Client: The target is a DUF1330 domain-containing protein from Phenylobacterium sp.

Target sequence: MMKSFVIALGAMLLTAASAMAQPAPRNYDKESVTLVQEFQIAPGKFNTFMQDYATNQRASFEIGKKVGGILGYGVSQPITRRPGEPNLYLIITFKDLASYDRSFERADQTAIAVYGSLEKAAAAGAKRSEYATLISSRLLQNLKIVN

Starting nanobody, numbered sequentially: EVQLVESGGGLVQPGGSLRLSCAASGRTFSRYAMAWFRQAPGQEREFVAGISSSGGSTLYADSVRGRFTNSRDNSKNTLYLQMNSLRAEDTAVYYCAAQEIWFFFFGFNEKNMRYWGQGTLVTVSS

Predicted starting complex, target first:
């Protein structure tokens, strides 16, 4: 918002050039935070990954929705890609950055709830790594236009 | 991102012990699952030991199980590897590595480790 003076009033606001040049209030606010993870799933293992996702990963995210500030989640295949590029995208949106940070405090509890024990969670993860490779992990601050 | 620096390597005789440390800086250490890998000259890098972000779960390569203990102190941002009953075949450069792991516990595959230290040399010889 540009501040305007009535100069006829005189005096007190002699920084008129800088005040007249005041930038507009910013037109966006921070809102949710989105984690995007890109994977390469080995040939012939897509159904294996999807079964594990449907059973274990989704259960983890549903816990996060109830108590961890997850607003939503999804898994997508790229329709357009070049050979060698990631073939699966996992997208998780958190209420805010603080919710994302606090999710690590619940990681062990979530793993125990889903797998039965931390040892079983570690074993499931080791098996998963035989066919799934994390290529990229990005945390994005979503911006909402205001006005 | 996290920066990792290993220390504690050196020369030791067979049957001896060493303790490696990995100091982490940057983002909160407790958000990462951590692992030790090693690489002998002319060999591929191999998994040695892994530990969950809380320290509640540990995994070991069969070749080190019962001799090595992986642990962490999240208040000091430090990962440890206690190596006992060392053998000549344990000679390698040891690396600590970190992966971001919350709901996607992928195990300790080299390709899934995001951050790596520079390594510390352990030599086991008479």
């Amino acid at each position: 918002m540009m501040k305007s003076f009535v100069i006829a009033l005189g005096a007190m606001l002699l920084t008129a050039a800088s005040a007249m040049a005041q930038p507009a209030p910013r037109n966006y606010d921070k809102e949710s935070v989105t984690l995007v993870q890109e994977f390469q799933i080995a040939p012939g293992k897509f159904n294996t990954f999807m079964q594990d996702y449907a059973t274990n990963q989704r259960a983890s995210f549903e816990i996060g929705k109830k108590v961890g500030g997850i607003l939503g989640y999804g898994v997508s295949q790229p329709i357009t890609r070049r050979p060698g590029e990631p073939n699966l995208y996992l997208i998780i949106t958190f209420k805010d950055l603080a919710s994302y940070d606090r999710s690590f405090e619940r990681a062990d509890q979530t793993a125990i709830a889903v797998y039965g024990s931390l040892e079983k969670a570690a074993a499931a993860g080791a098996k998963r790594s035989e066919y799934a490779t994390l290529i990229s992990s990005r945390l994005l601050q979503n911006l909402k236009i205001v006005n | 991102e996290v920066q990792l620096v290993e220390s504690g390597g050196g020369l030791v005789q067979p049957g001896g012990s060493l303790r490696l440390s990995c100091a982490a800086s940057g983002r909160t250490f407790s958000r990462y699952a951590m692992a030790w890998f090693r690489q002998a000259p002319g060999q591929e890098r191999e998994f040695v030991a892994g530990i969950s972000s809380s320290g509640g779960s540990t995994l070991y390569a069969d070749s080190v199980r019962g001799r090595f203990t992986n642990s962490r102190d999240n208040s000091k941002n430090t990962l440890y590897l206690q190596m006992n009953s060392l053998r000549a075949e344990d000679t390698a450069v040891y690396y600590c590595a970190a992966q971001e792991i919350w709901f996607f516990f992928f195990g300790f595959n080299e390709k899934n480790m995001r951050y790596w230290g520079q390594g510390t040399l352990v030599t086991v010889s008479s």

Consultant: The structures and binding effects here all come from assessing computer-built interfaces, and none is measured.

Client: What does F103P+F105Y do to the nanobody?

Consultant: It is expected to make little difference, so the starting design stays. In CDR3, F103 lies against the target's S60, F61, I70 and T110. Proline keeps F61, reaches L35, Q37 and I92, and makes a backbone hydrogen bond to Q57. Y105 preserves the phenylalanine's contacts with the target's A121, A122 and R128.

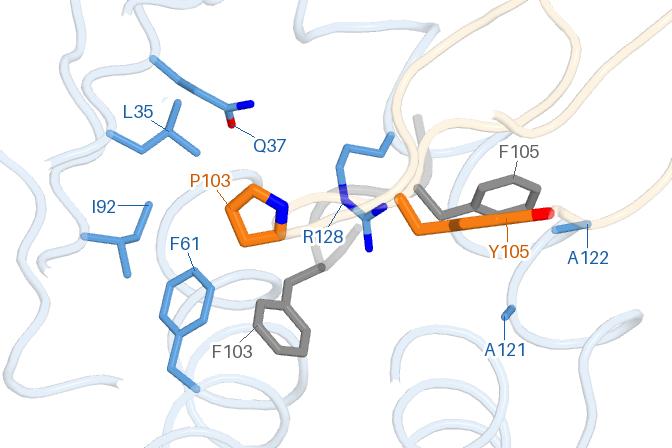
F103P+F105Y near target L35, F61, A121 and R128, with old side chains gray, new ones orange and target residues blue. These views use one predicted model apiece and draw its polar contacts as dashes; the description keeps to bonds found in a majority of the models.

Client: How about S52D, in CDR2?

Consultant: That is a predicted gain, and it becomes the best design so far. The serine has no lasting contact, whereas aspartate hydrogen-bonds to the target's Q109 and touches I112. The pose shifts, and binder S53 takes over from S54 in bonding to target D108, so the benefit may lie partly in that rearrangement.

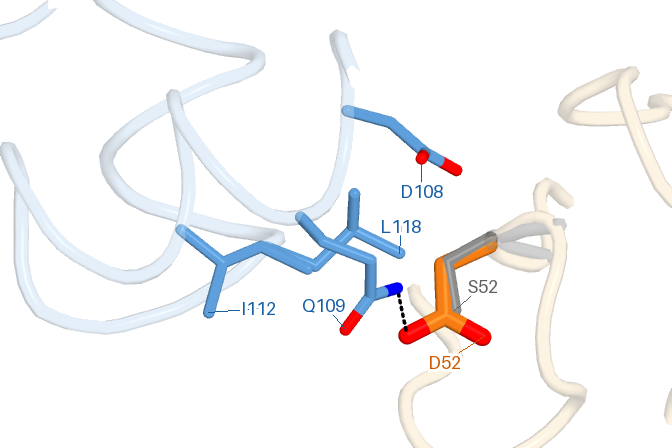
S52D near target D108, Q109 and I112, with the old binder laid onto the new pose.

Client: And S53W+I101L?

Consultant: The pair is expected to hurt badly, leaving no reliable pose. Tryptophan cannot replace the S53 hydroxyl's bond to target D108, and leucine reshapes a CDR3 side chain resting on target F104. Either could be responsible.

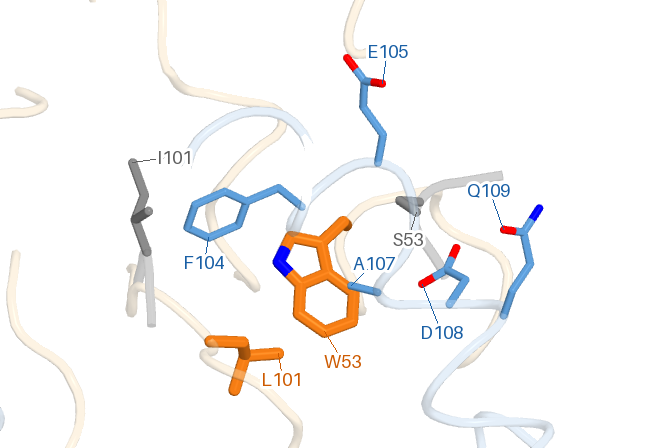
S53W+I101L near target F104, A107 and D108.

Client: What happens with F103L+F104G?

Consultant: A large predicted loss, with no dependable placement of the binder. Its F103 covers the target's L35, F61, I92 and F94, while its F104 meets F39, Q57 and L90. Removing both rings probably leaves this mostly hydrophobic surface poorly filled.

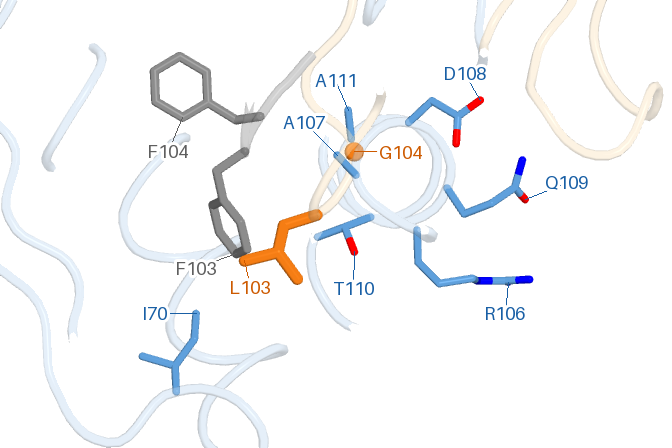
F103L+F104G laid onto the earlier pose, near target I70, A107 and T110.

Client: What about F103P alone?

Consultant: This swap is expected to help greatly and joins S52D in the best design so far. Proline gives up the target's F94 and S103, keeps L35, F61 and I92, and adds Q37, L90 and a backbone hydrogen bond to Q57. Its compact ring may hold the loop in a shape that fits. Binder S54 also regains target D108, while D52 leaves Q109 and I112.

The first mutant has F105Y and lacks S52D, so either difference could explain why proline brings no predicted gain there.

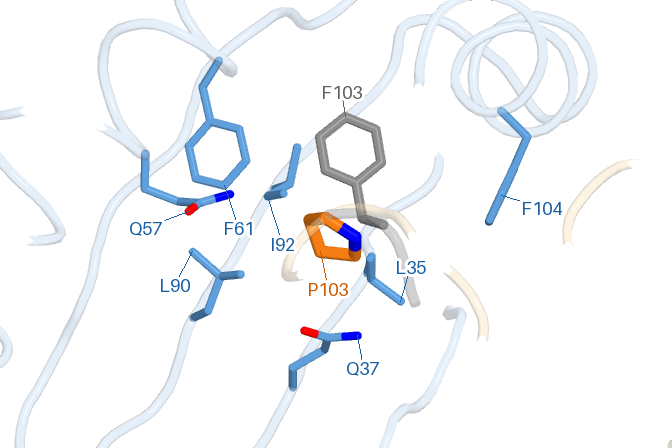
F103P near target L35, Q37, Q57, F61 and I92.

Client: How does F105Q fare?

Consultant: The predicted loss is large, and no convincing pose emerges. The binder's F105 rests on the target's L118, A121 and A122, a nonpolar helical patch that probably suits a ring better than a polar amide.

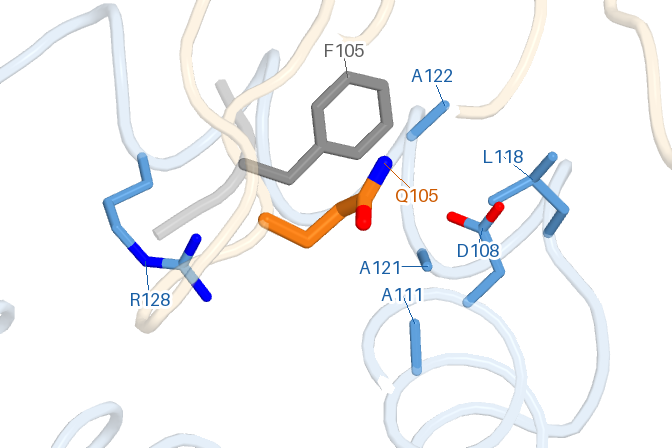
F105Q near target L118, A121, A122 and R128.

Client: And R31P+F106Y?

Consultant: Together they are expected to hurt severely, and the binding pose becomes uncertain. Proline removes CDR1's salt bridge to target D101 and its contact with target F104. Tyrosine adds a hydroxyl where binder F106 nestles among the target's F39, R128, S129 and A132. Their effects cannot be separated.

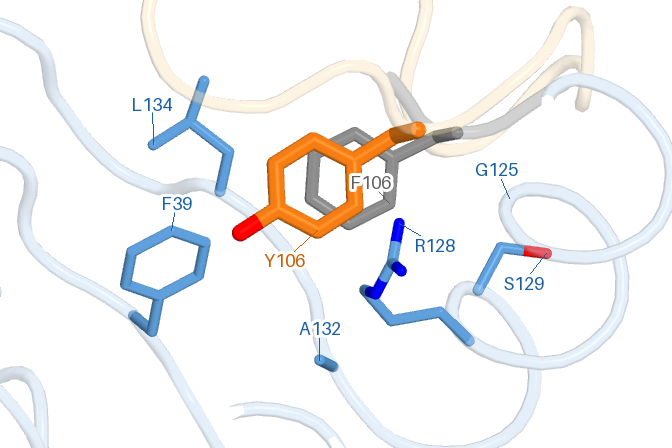
F106Y near target F39, R128, S129 and A132.

Client: What does F105H do?

Consultant: It brings a large predicted loss. Histidine keeps the backbone hydrogen bond to target R128 but loses the packing against L118, A121 and A122. Taken with glutamine, this suggests the position needs a broad hydrophobic face.

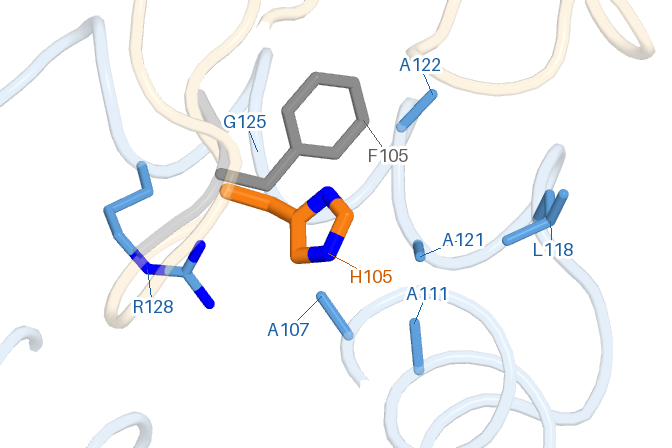
F105H near target L118, A121, A122 and R128.

Client: How about F108W, also in CDR3?

Consultant: Tryptophan is expected to hurt a great deal. Phenylalanine touches the target's L118 and A122, but the larger ring keeps only A122. Binder D52 and S53 also lose contacts with target D108, so the bulk may displace CDR2 despite new contacts elsewhere.

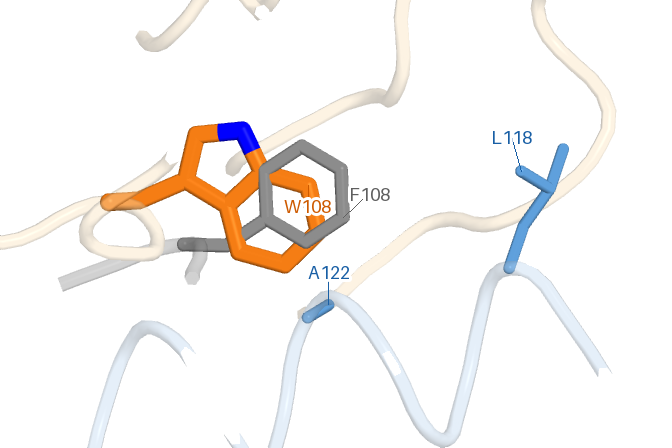
F108W near target L118 and A122.

Client: What comes of F29S+Q99I?

Consultant: A predicted gain, and both swaps enter the best design so far. Neither position, in CDR1 and CDR3 respectively, steadily touches the target before or after. Binder F106 picks up target L134, while P103 loses L90 and F105 loses L118. These contacts do not explain the result, and neither swap can be credited alone.

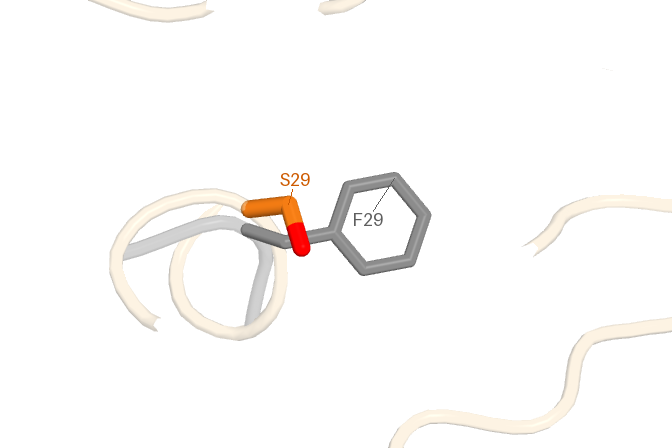
F29S, with no target residue close enough to be drawn.

Client: And L59G, in CDR2?

Consultant: Expect it to hurt considerably. Leucine leans on the target's L118 and E119, and glycine has no side chain to do so. Binder W102 also loses target A107. The leucine probably supports this edge of the interface.

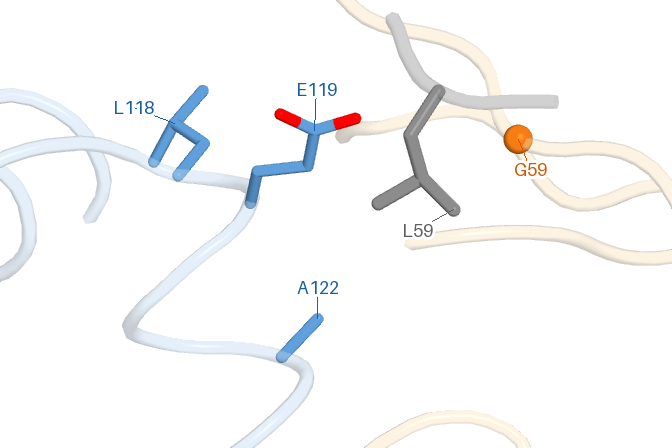
L59G near target L118, E119 and A122.

Client: What about G107I?

Consultant: The mutant shows a large predicted loss and has no trustworthy pose. This CDR3 glycine only grazes the target's A122, G125 and A126. There may be no room for a side chain, or the loop may need glycine's backbone freedom.

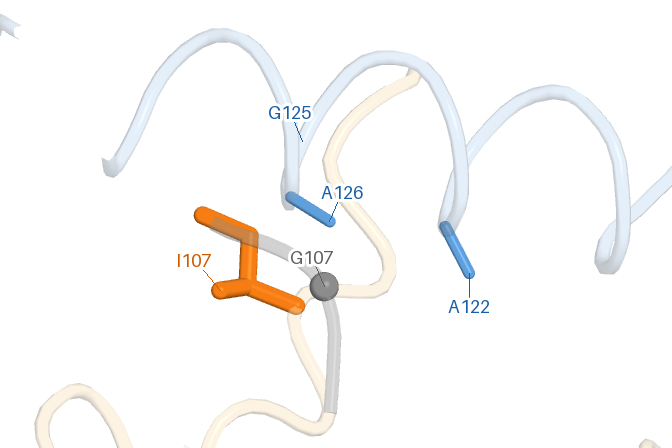
G107I laid onto the earlier pose, near target A122, G125 and A126.

Client: And S53V+G107L?

Consultant: These are expected to hurt heavily, again without a settled pose. Valine removes the hydroxyl that bonds to target D108, and leucine adds bulk beside target G125. The isoleucine result makes position 107 a suspect, but valine may contribute.

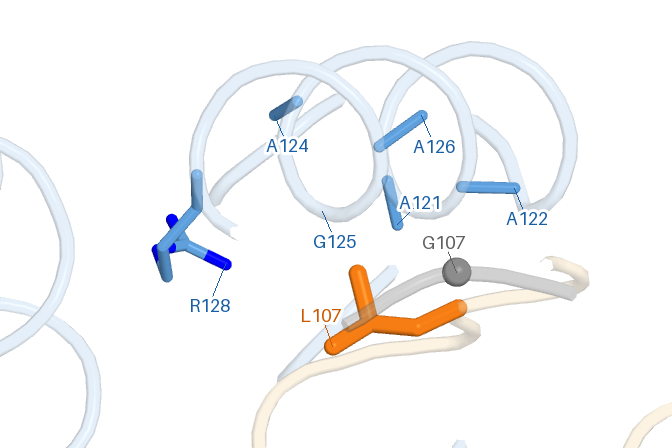
G107L laid onto the earlier pose, near target A122, G125 and A126.

Client: How does L59M+F108M do?

Consultant: The predicted loss is large, with no credible arrangement of the complex. Both original residues touch target L118, with L59 also reaching E119 and F108 reaching A122. Methionine is hydrophobic too, so shape or rigidity may matter at one position or both.

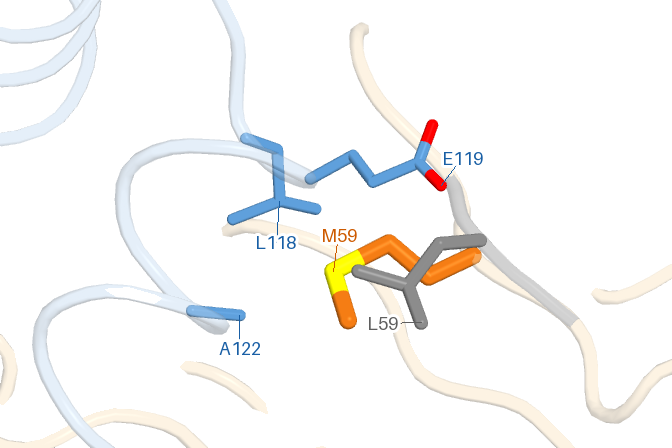
L59M laid onto the earlier pose, near target L118, E119 and A122.

Client: What does D52V do?

Consultant: It is expected to hurt markedly, even though it removes a negative charge beside the target's acidic D108. Valine keeps target L118 but loses D108, and binder S53, L59 and F108 each lose a contact. Aspartate may organize CDR2 well enough to outweigh the repulsion.

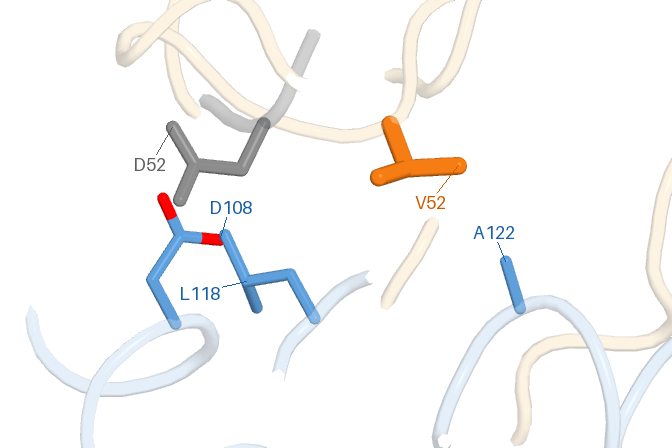
D52V near target D108, L118 and A122.

Client: And S54E?

Consultant: There is no real predicted change, so serine stays. Glutamate loses the side-chain hydrogen bond to target D108 but keeps the backbone one, which may be the more important.

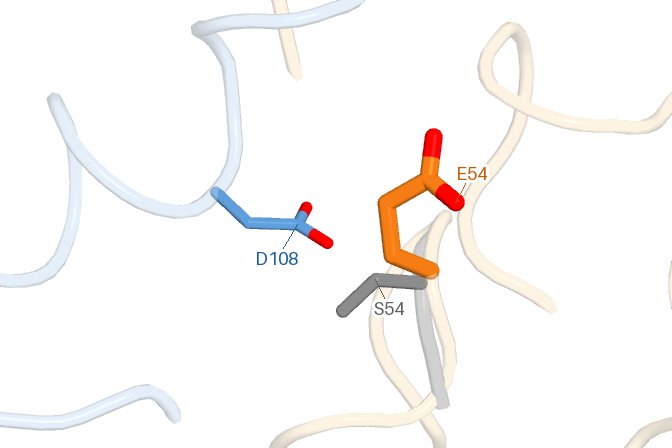
S54E near target D108.

Client: What about S54R?

Consultant: It is expected to neither help nor hurt, and is not kept. Arginine likewise retains only the backbone bond to target D108, and adds packing and a hydrogen bond at target E105. The position appears to tolerate either charge.

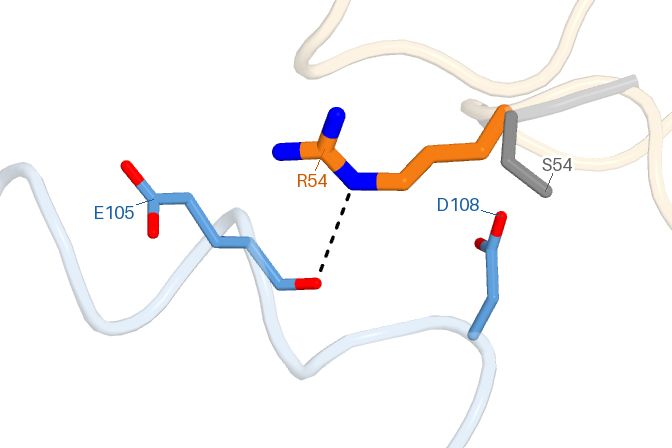
S54R near target E105 and D108.

Client: Which design is best overall?

Consultant: The one carrying F29S+S52D+Q99I+F103P, a large predicted gain over the start with a confidently modelled interface.

Its sequence: EVQLVESGGGLVQPGGSLRLSCAASGRTSSRYAMAWFRQAPGQEREFVAGIDSSGGSTLYADSVRGRFTNSRDNSKNTLYLQMNSLRAEDTAVYYCAAIEIWPFFFGFNEKNMRYWGQGTLVTVSS

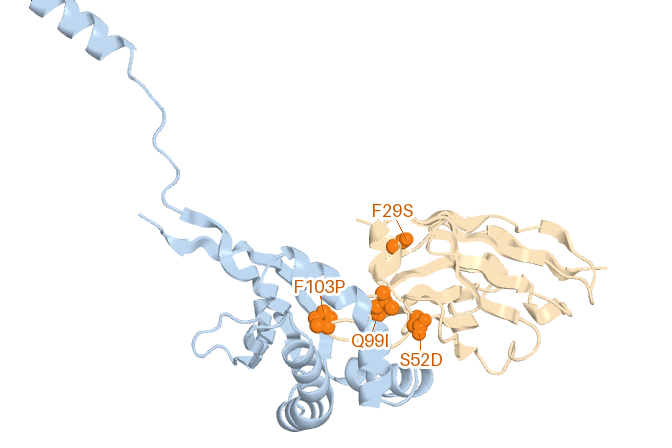
The final complex, with the target pale blue, the binder pale orange and side chains that differ from the start as orange spheres.

Client: What does this target want from a binder?

Consultant: The predictions favor a hydrophobic CDR3 spread across its helices and strands. Binder W102 covers the target's F61, I70 and F104, and P103 fits against L35, F61 and I92. Binder phenylalanines 104 and 106 meet target F39 and R128, while 105 and 108 cover the helix around A122. W102 is never varied, and 104 and 106 change only in pairs, so their individual needs are less certain.

Around that core, the predictions favor binder D52 and S53 beside target D108, and L59 on target L118. R31 keeps its salt bridge to target D101, and position 54 is permissive. They argue against glutamine or histidine at 105, bulk in place of G107, tryptophan at 108, glycine at 59 and valine at 52.